Interviewer: A tryptophan in the target's C-terminal tail offers a broad ring to pack against. The target is HybE, a [NiFe]-hydrogenase assembly chaperone from a gammaproteobacterium: MPKRTSSCRWRKGRGMYSGIDRLVSAYRDKVEPRMRDLPVYNAALEVEAVDFEPYEGRLCGVLVTPWCVNLVLLPGEDDDWSWLAPGTRIRVAFPAGEYPCLLSAPEGMLPHLSLPLFTTVQDFADQDTARRVAREVLRQLYQDTRHPAPVDPVDNELDKSGLQQPLSRRRLLHGWLASKEGGA

The starting design is a 93-residue helical minibinder: MSPEELMHFIGNFVKKENLEKLLKDIIEVVHAFAKDPDEGEKVLKKFEEKYKKKDTKELKEVIDEIRELLKDDDAAQDVFVQLANEFWDLLPQ

A model of the two together, with the target as the first chain:
């Protein structure tokens, strides 16, 4: 009868973080079994949410899976993505630049934005390597390595097909690698 | 792994990505997830034909056909869309 006591009722601030657990569970339960027997599947990896942190009203982190590694943003309280078609690009600004993230909204999952970082993962030898790569990408994303010029509105709006201009992880990773090759 | 080793890993990874690898992945995903295997095979043959002919306009149309084929399976569509966007990104323009 007497439960110990008010702790469960006073966790409304944690509702945002429960989205991470639901995301991971949905990928493990609804997607992973269907991918497990495919050549794209890397059994050395597992579904893991890496370093999800608040960023401008959303949770942002990296989702590692046996078939892809994506930057992910979960919707904040002011986001209503229910009217957007899957694959719609939403521009998200980070200190490192602006990137068009794809809307992912599989049935039974929270809608989320994905920026594909690695669409093939067979070269990851283990989870620790994938986790370390994920953390380094996040660190670079949050670093203002150059003070970007003021952002002008870009005319390319997101369209309903979800197939957009090449503004994906390739631009992020190539730009980051080029800026780091200086040295000596 | 040191930061330098991570950079080399990422750099090698980016250099290894290519259209042929993504094409194989797309084929496998569509084969696995198409509700009607015969329709999946048919659309994949179109996809490969348009790719071999370097017919970018018709490739986009076939990509849209594959999205429609997978429309009732949101998880499968999500996986396909991510692969297709990277494939499209690598196409010569």
């Amino acid at each position: 009868m007497p439960k110990r006591t008010s702790s469960c009722r006073w966790r409304k601030g944690r509702g945002m973080y429960s989205g991470i657990d639901r995301l991971v569970s949905a990928y493990r339960d609804k997607v992973e079994p269907r991918m497990r027997d495919l050549p794209v599947y890397n059994a050395a990896l597992e579904v893991e949410a890496v370093d999800f942190e608040p960023y401008e009203g959303r949770l942002c982190g990296v989702l590692v899976t046996p078939w892809c590694v994506n930057l992910v943003l979960l919707p904040g309280e002011d986001d209503d993505w229910s009217w957007l078609a899957p694959g719609t690009r939403i521009r998200v600004a980070f200190p490192a630049g602006e990137y068009p993230c794809l809307l992912s909204a599989p049935e039974g999952m929270l809608p989320h934005l994905s920026l594909p970082l690695f669409t093939t993962v067979q070269d990851f030898a283990d989870q620790d390597t994938a986790r370390r790569v994920a953390r380094e990408v996040l660190r670079q994303l949050y670093q203002d390595t150059r003070h970007p010029a003021p952002v002008d509105p870009v005319d390319n709006e997101l369209d309903k097909s979800g197939l957009q201009q090449p503004l994906s992880r390739r631009r992020l990773l190539h730009g980051w690698l080029a800026s780091k090759e200086g040295g000596a | 792994m040191s930061p330098e080793e991570l950079m080399h890993f990422i750099g090698n990874f980016v250099k290894k990505e290519n259209l042929e690898k993504l094409l194989k992945d797309i084929i496998e995903v569509v084969h696995a997830f198409a509700k009607d295997p015969d329709e999946g095979e048919k659309v994949l043959k179109k996809f490969e034909e348009k790719y071999k002919k370097k017919d970018t306009k018709e490739l986009k149309e076939v990509i849209d056909e594959i999205r429609e084929l997978l429309k009732d399976d949101d998880a499968a569509q999500d996986v396909f869309v991510q692969l297709a966007n990277e494939f499209w990104d690598l196409l010569p323009q």

Designer: That tryptophan is Trp176, initially touched by the binder's first helix. Every structure and change in binding here is computed, not measured.

Interviewer: What is the expected outcome of A76W?

Designer: Binding is likely much impaired. The binder's Ala76, in helix 5, only grazes target Arg34, and with tryptophan no reliable binding mode emerges. The ring may not fit.

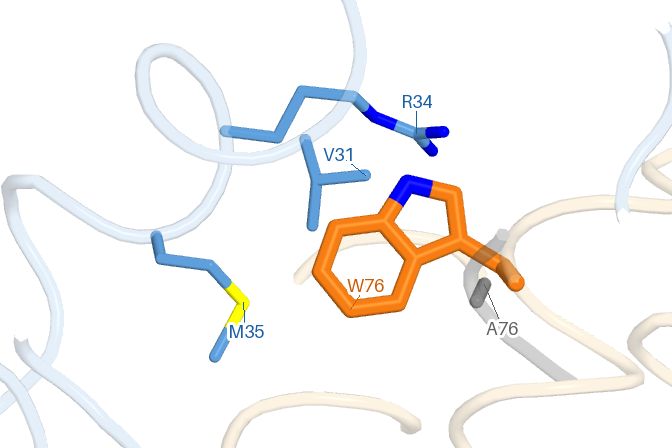
A76W overlaid on the earlier pose near Val31, Arg34 and Met35, with the old side chain gray, the new one orange and target residues blue. These views use one predicted model apiece and draw its polar contacts as dashes; the text counts only contacts that most of the models share.

Interviewer: What does D74Y do to binding?

Designer: It is predicted to impair it. The binder's Asp74, in helix 5, lies against target Pro106 and hydrogen-bonds to the Glu107 backbone, despite their like charges. Tyrosine keeps only the proline contact, so the hydrogen bond may outweigh the repulsion.

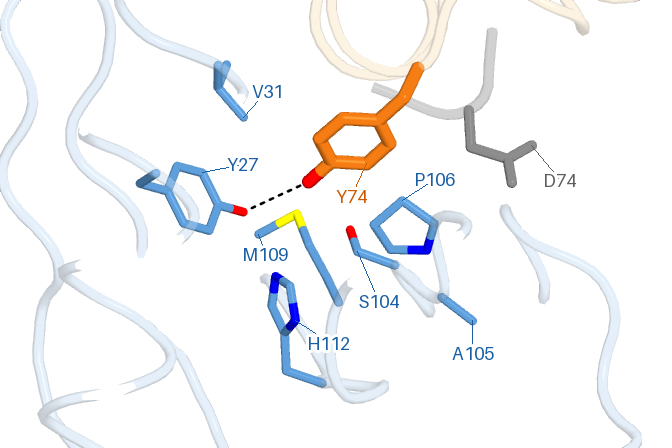
D74Y near target Ser104, Ala105 and Pro106.

Interviewer: Does D89R outperform the starting design?

Designer: Yes, in the prediction. In helix 5, binder Asp89 touches target Pro166 and forms a salt bridge with Arg170. Arginine instead hydrogen-bonds to Ser179 and lies along Lys180, despite the shared charge, and the pose shifts. Its reach may suit this tail. This becomes the working design.

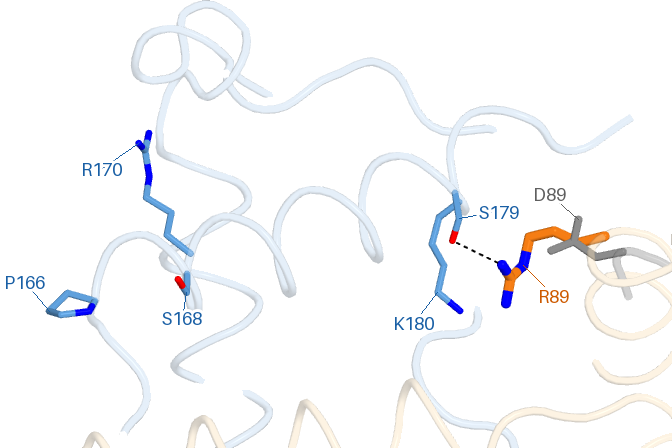
D89R with target Pro166, Arg170, Ser179 and Lys180.

Interviewer: Would A76K make a stronger or weaker binder?

Designer: Much weaker, by prediction. The binder's Ala76 now has no lasting contact, yet lysine leaves no dependable pose. Since tryptophan does the same, I infer that this position needs to stay small.

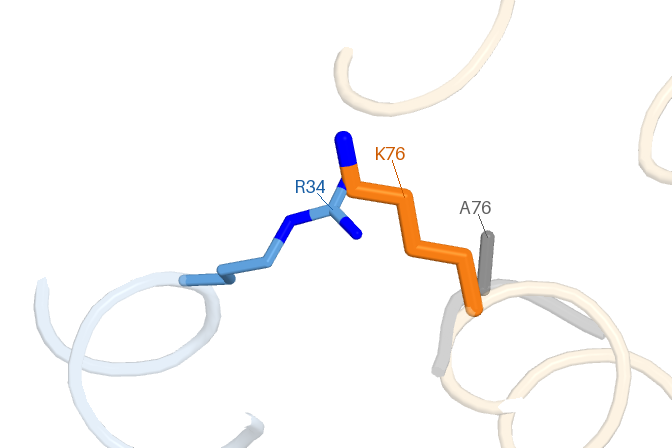
A76K overlaid on the earlier pose beside target Arg34.

Interviewer: What do you expect from M1L?

Designer: Likely far poorer binding. The binder's N-terminal Met1 rests on target Thr129, and its backbone hydrogen-bonds to Arg132. With leucine, the complex has no convincing arrangement. A branched side chain may sit less easily than flexible methionine.

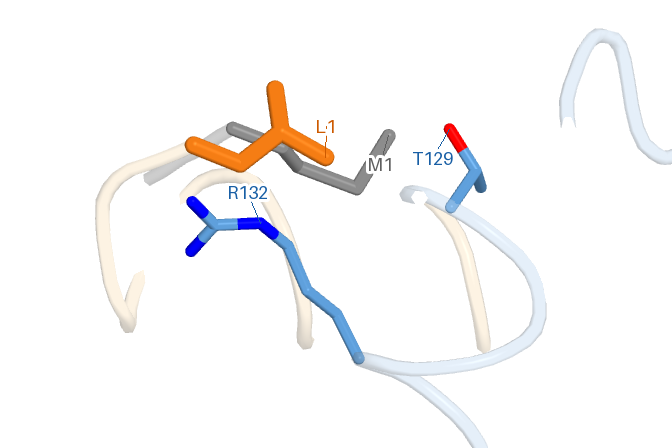
M1L near target Thr129 and Arg132.

Interviewer: How does F33Y affect binding?

Designer: It sharply impairs modelled binding. The binder's Phe33, in helix 2, leans on target Arg34 and Met35, while tyrosine yields no trustworthy pose. Perhaps the added hydroxyl lacks room or a polar partner.

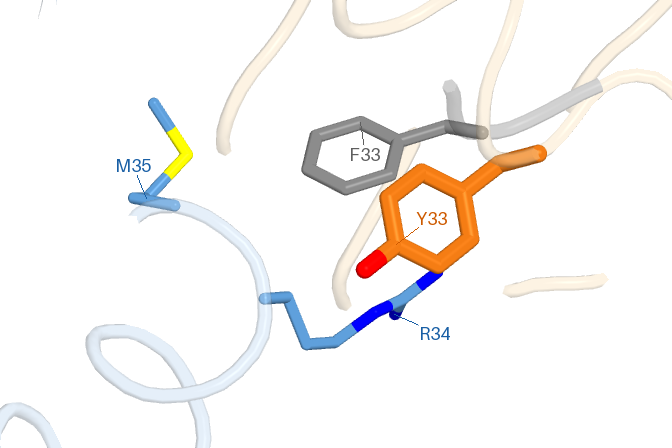
F33Y overlaid on the earlier pose by target Arg34 and Met35.

Interviewer: Does D25N beat the working design?

Designer: Yes, it is predicted to. The binder's Asp25, in helix 2, touches target Val40. Asparagine keeps that contact and adds a hydrogen bond to the Thr119 backbone, while binder Glu28 gains one to the Val40 backbone. A neutral amide, able to donate hydrogen bonds, plausibly suits this partly nonpolar spot. It joins D89R in the working design.

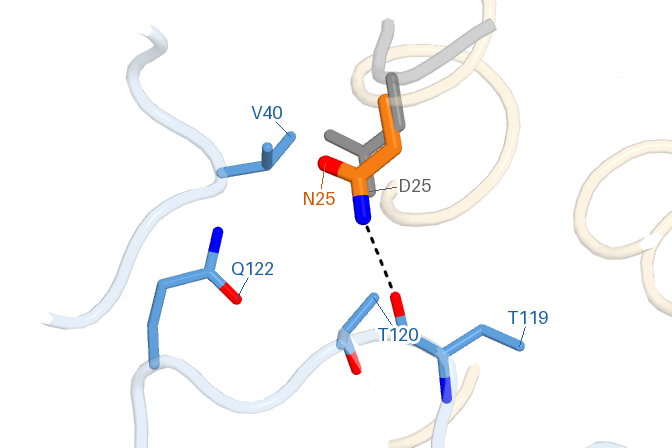
D25N with target Val40, Thr119 and Thr120.

Interviewer: Stronger or weaker with Q77R?

Designer: Far weaker, as computed. The binder's Gln77, in helix 5, has no regular partner, and arginine merely brushes target Pro86. The pose moves and both hydrogen bonds gained with D25N disappear, which may explain the cost.

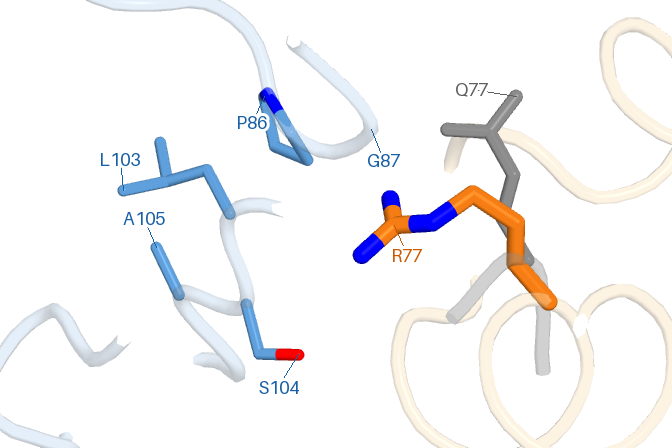
Q77R near target Pro86 and Gly87, with the old binder overlaid on the new pose.

Interviewer: What is the outlook for G11L?

Designer: Binding is likely impaired. The binder's Gly11, in helix 1, skims target Leu172. Leucine reaches Leu177, but the binder shifts: its Val14 leaves Trp176, its Asn25 loses the Thr119 bond, and its Glu86 loses a salt bridge to Lys180. The bulk seems to displace more than it adds.

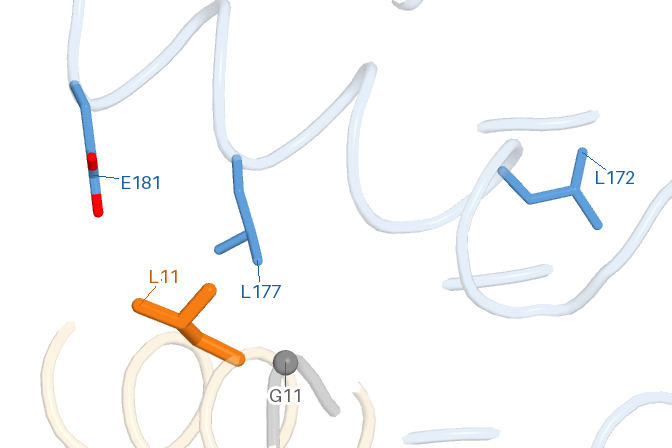
G11L with target Leu172 and Leu177.

Interviewer: What does P3L do?

Designer: It enhances predicted binding. The binder's Pro3, early in helix 1, makes no persistent contact, whereas leucine settles on target Tyr99 and Pro100. The pose shifts, with binder Met1 trading Arg132 for hydrogen bonds to Ala96 and Tyr99. Leucine against these rings probably anchors the helix tip. The working design now carries P3L too.

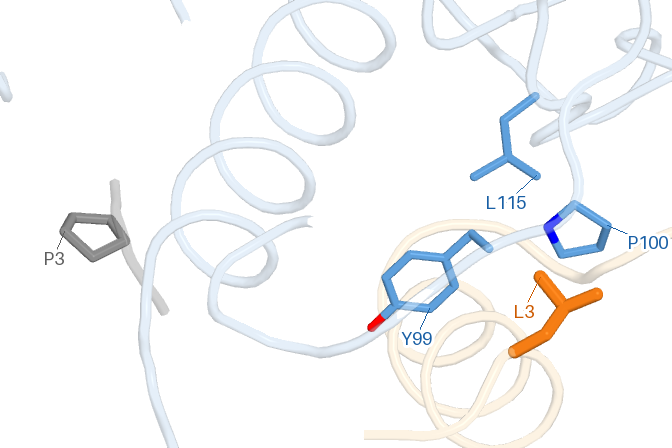
P3L by target Tyr99 and Pro100, with the old binder overlaid on the new pose.

Interviewer: Does I10V outperform that design?

Designer: No, it is predicted to fall far short. The binder's Ile10, in helix 1, nestles among target Leu117, Phe118 and Val137. Valine touches Val133 instead, and the N-terminus loses its hold on Ala96 and Tyr99. Isoleucine's extra carbon apparently helps seat the helix.

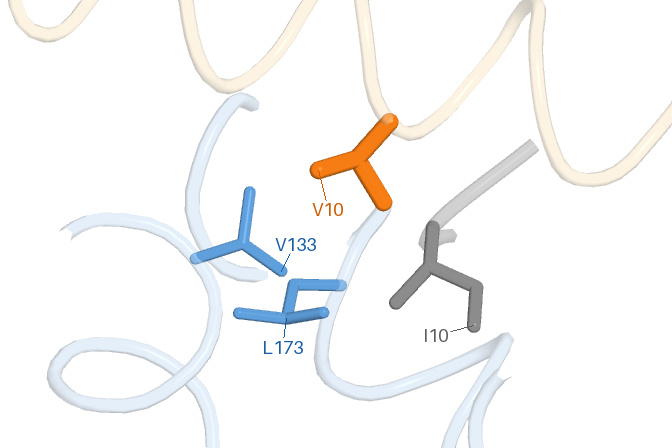
I10V near target Val133 and Leu173, with the old binder overlaid on the new pose.

Interviewer: With Leu3 in place, would M1L be stronger or weaker?

Designer: Again much weaker in the model. Besides its backbone hydrogen bonds, the binder's Met1 now lies against target Gln140. Leucine holds none of these contacts, and binder Lys60 and Ile63 lose Leu177. Methionine's unbranched shape may matter in both settings.

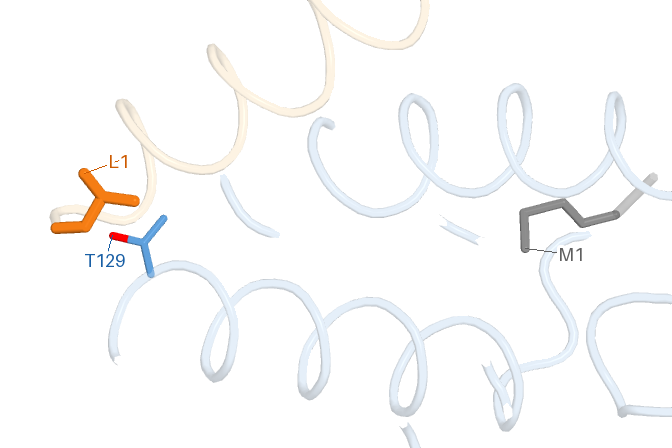
M1L near target Thr129, with the old binder overlaid on the new pose.

Interviewer: What is your expectation for L91I?

Designer: Likely a large loss of binding. The binder's Leu91, in its C-terminal loop, hydrogen-bonds through its backbone to target Lys180. Isoleucine loses this, the pose shifts, and helix 4 again lets go of Leu177. Branching nearer the backbone may disfavor the loop's shape.

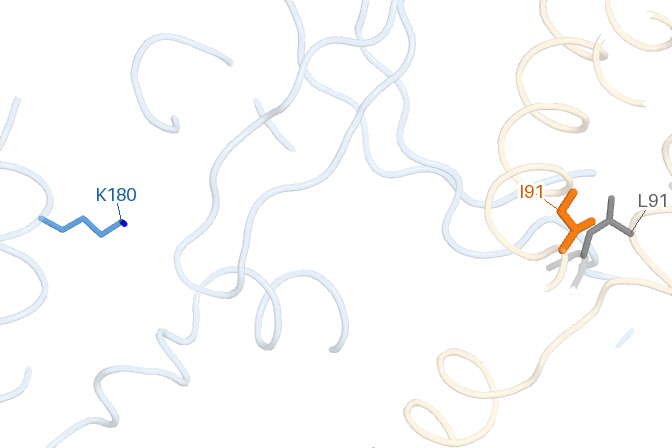
L91I beside target Lys180.

Interviewer: What effect does E86D have?

Designer: It greatly impairs computed binding. The binder's Glu86, in helix 5, lies on target Pro116 and Thr119. Aspartate loses Pro116 but gains a hydrogen bond to Thr119 and a salt bridge to Lys180. Those gains don't explain the result; the likelier cause is a pose shift that pulls the N-terminus off Ala96 and Tyr99.

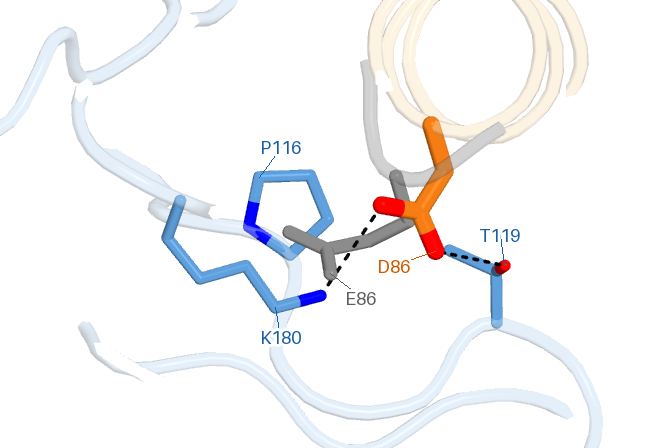
E86D with target Pro116, Thr119 and Lys180.

Interviewer: Does V81Y do better than the working design?

Designer: No, it is expected to do far worse. The binder's Val81, in helix 5, sits against target Trp176. Tyrosine meets Gly87 instead, and the shifted binder loses its N-terminal grip on Tyr99. The ring is probably too large for valine's place.

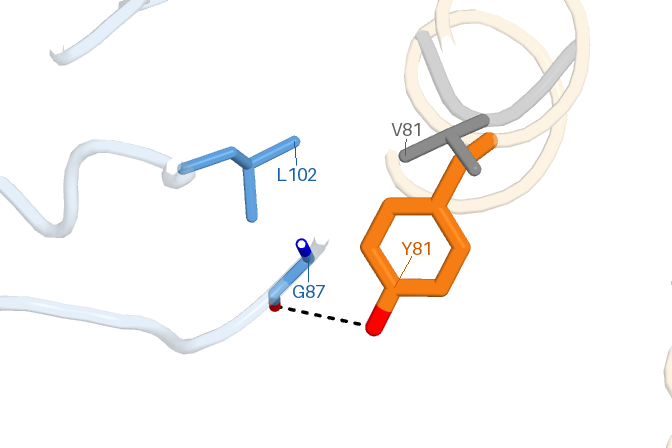
V81Y near target Gly87 and Leu102, with the old binder overlaid on the new pose.

Interviewer: Which design comes out best across the rounds?

Designer: P3L/D25N/D89R, with a confidently modelled interface and far better predicted binding than the start: MSLEELMHFIGNFVKKENLEKLLKNIIEVVHAFAKDPDEGEKVLKKFEEKYKKKDTKELKEVIDEIRELLKDDDAAQDVFVQLANEFWRLLPQ

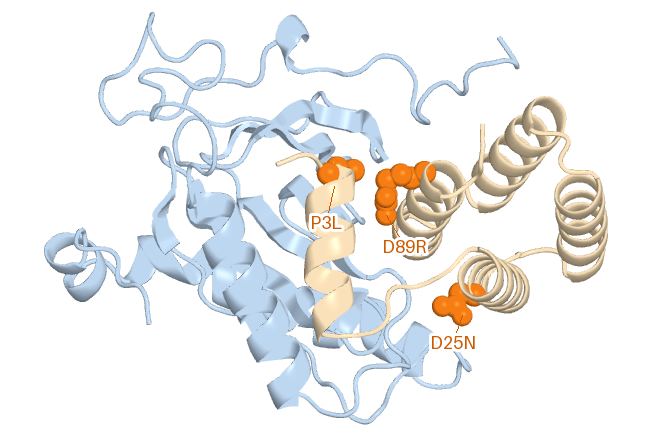
The final complex, with the target pale blue, the binder pale orange and the replaced side chains as orange spheres.

Interviewer: What does this target want from a binder?

Designer: The predictions favor nonpolar anchors: binder Leu3 on Tyr99 and Pro100, Ile10 among Leu117, Phe118 and Val137, Phe33 on Arg34 and Met35, and compact Val81 against Trp176, which ends up beside helices 4 and 5. They favor Met1 and Leu91 at the ends, neutral Asn25 by Val40, and Asp74 and Glu86 along the target's proline-bearing loops. The binder's Arg89 is also preferred, although its early contacts, like Asn25's hydrogen bond, do not persist in the final model.

They disfavor added bulk at binder positions 11, 33, 74, 76, 77 and 81, shortening at 10 and 86, and altered branching at 1 and 91. Even a conservative replacement, or one that gains a salt bridge, can lower predicted binding when distant anchors slip.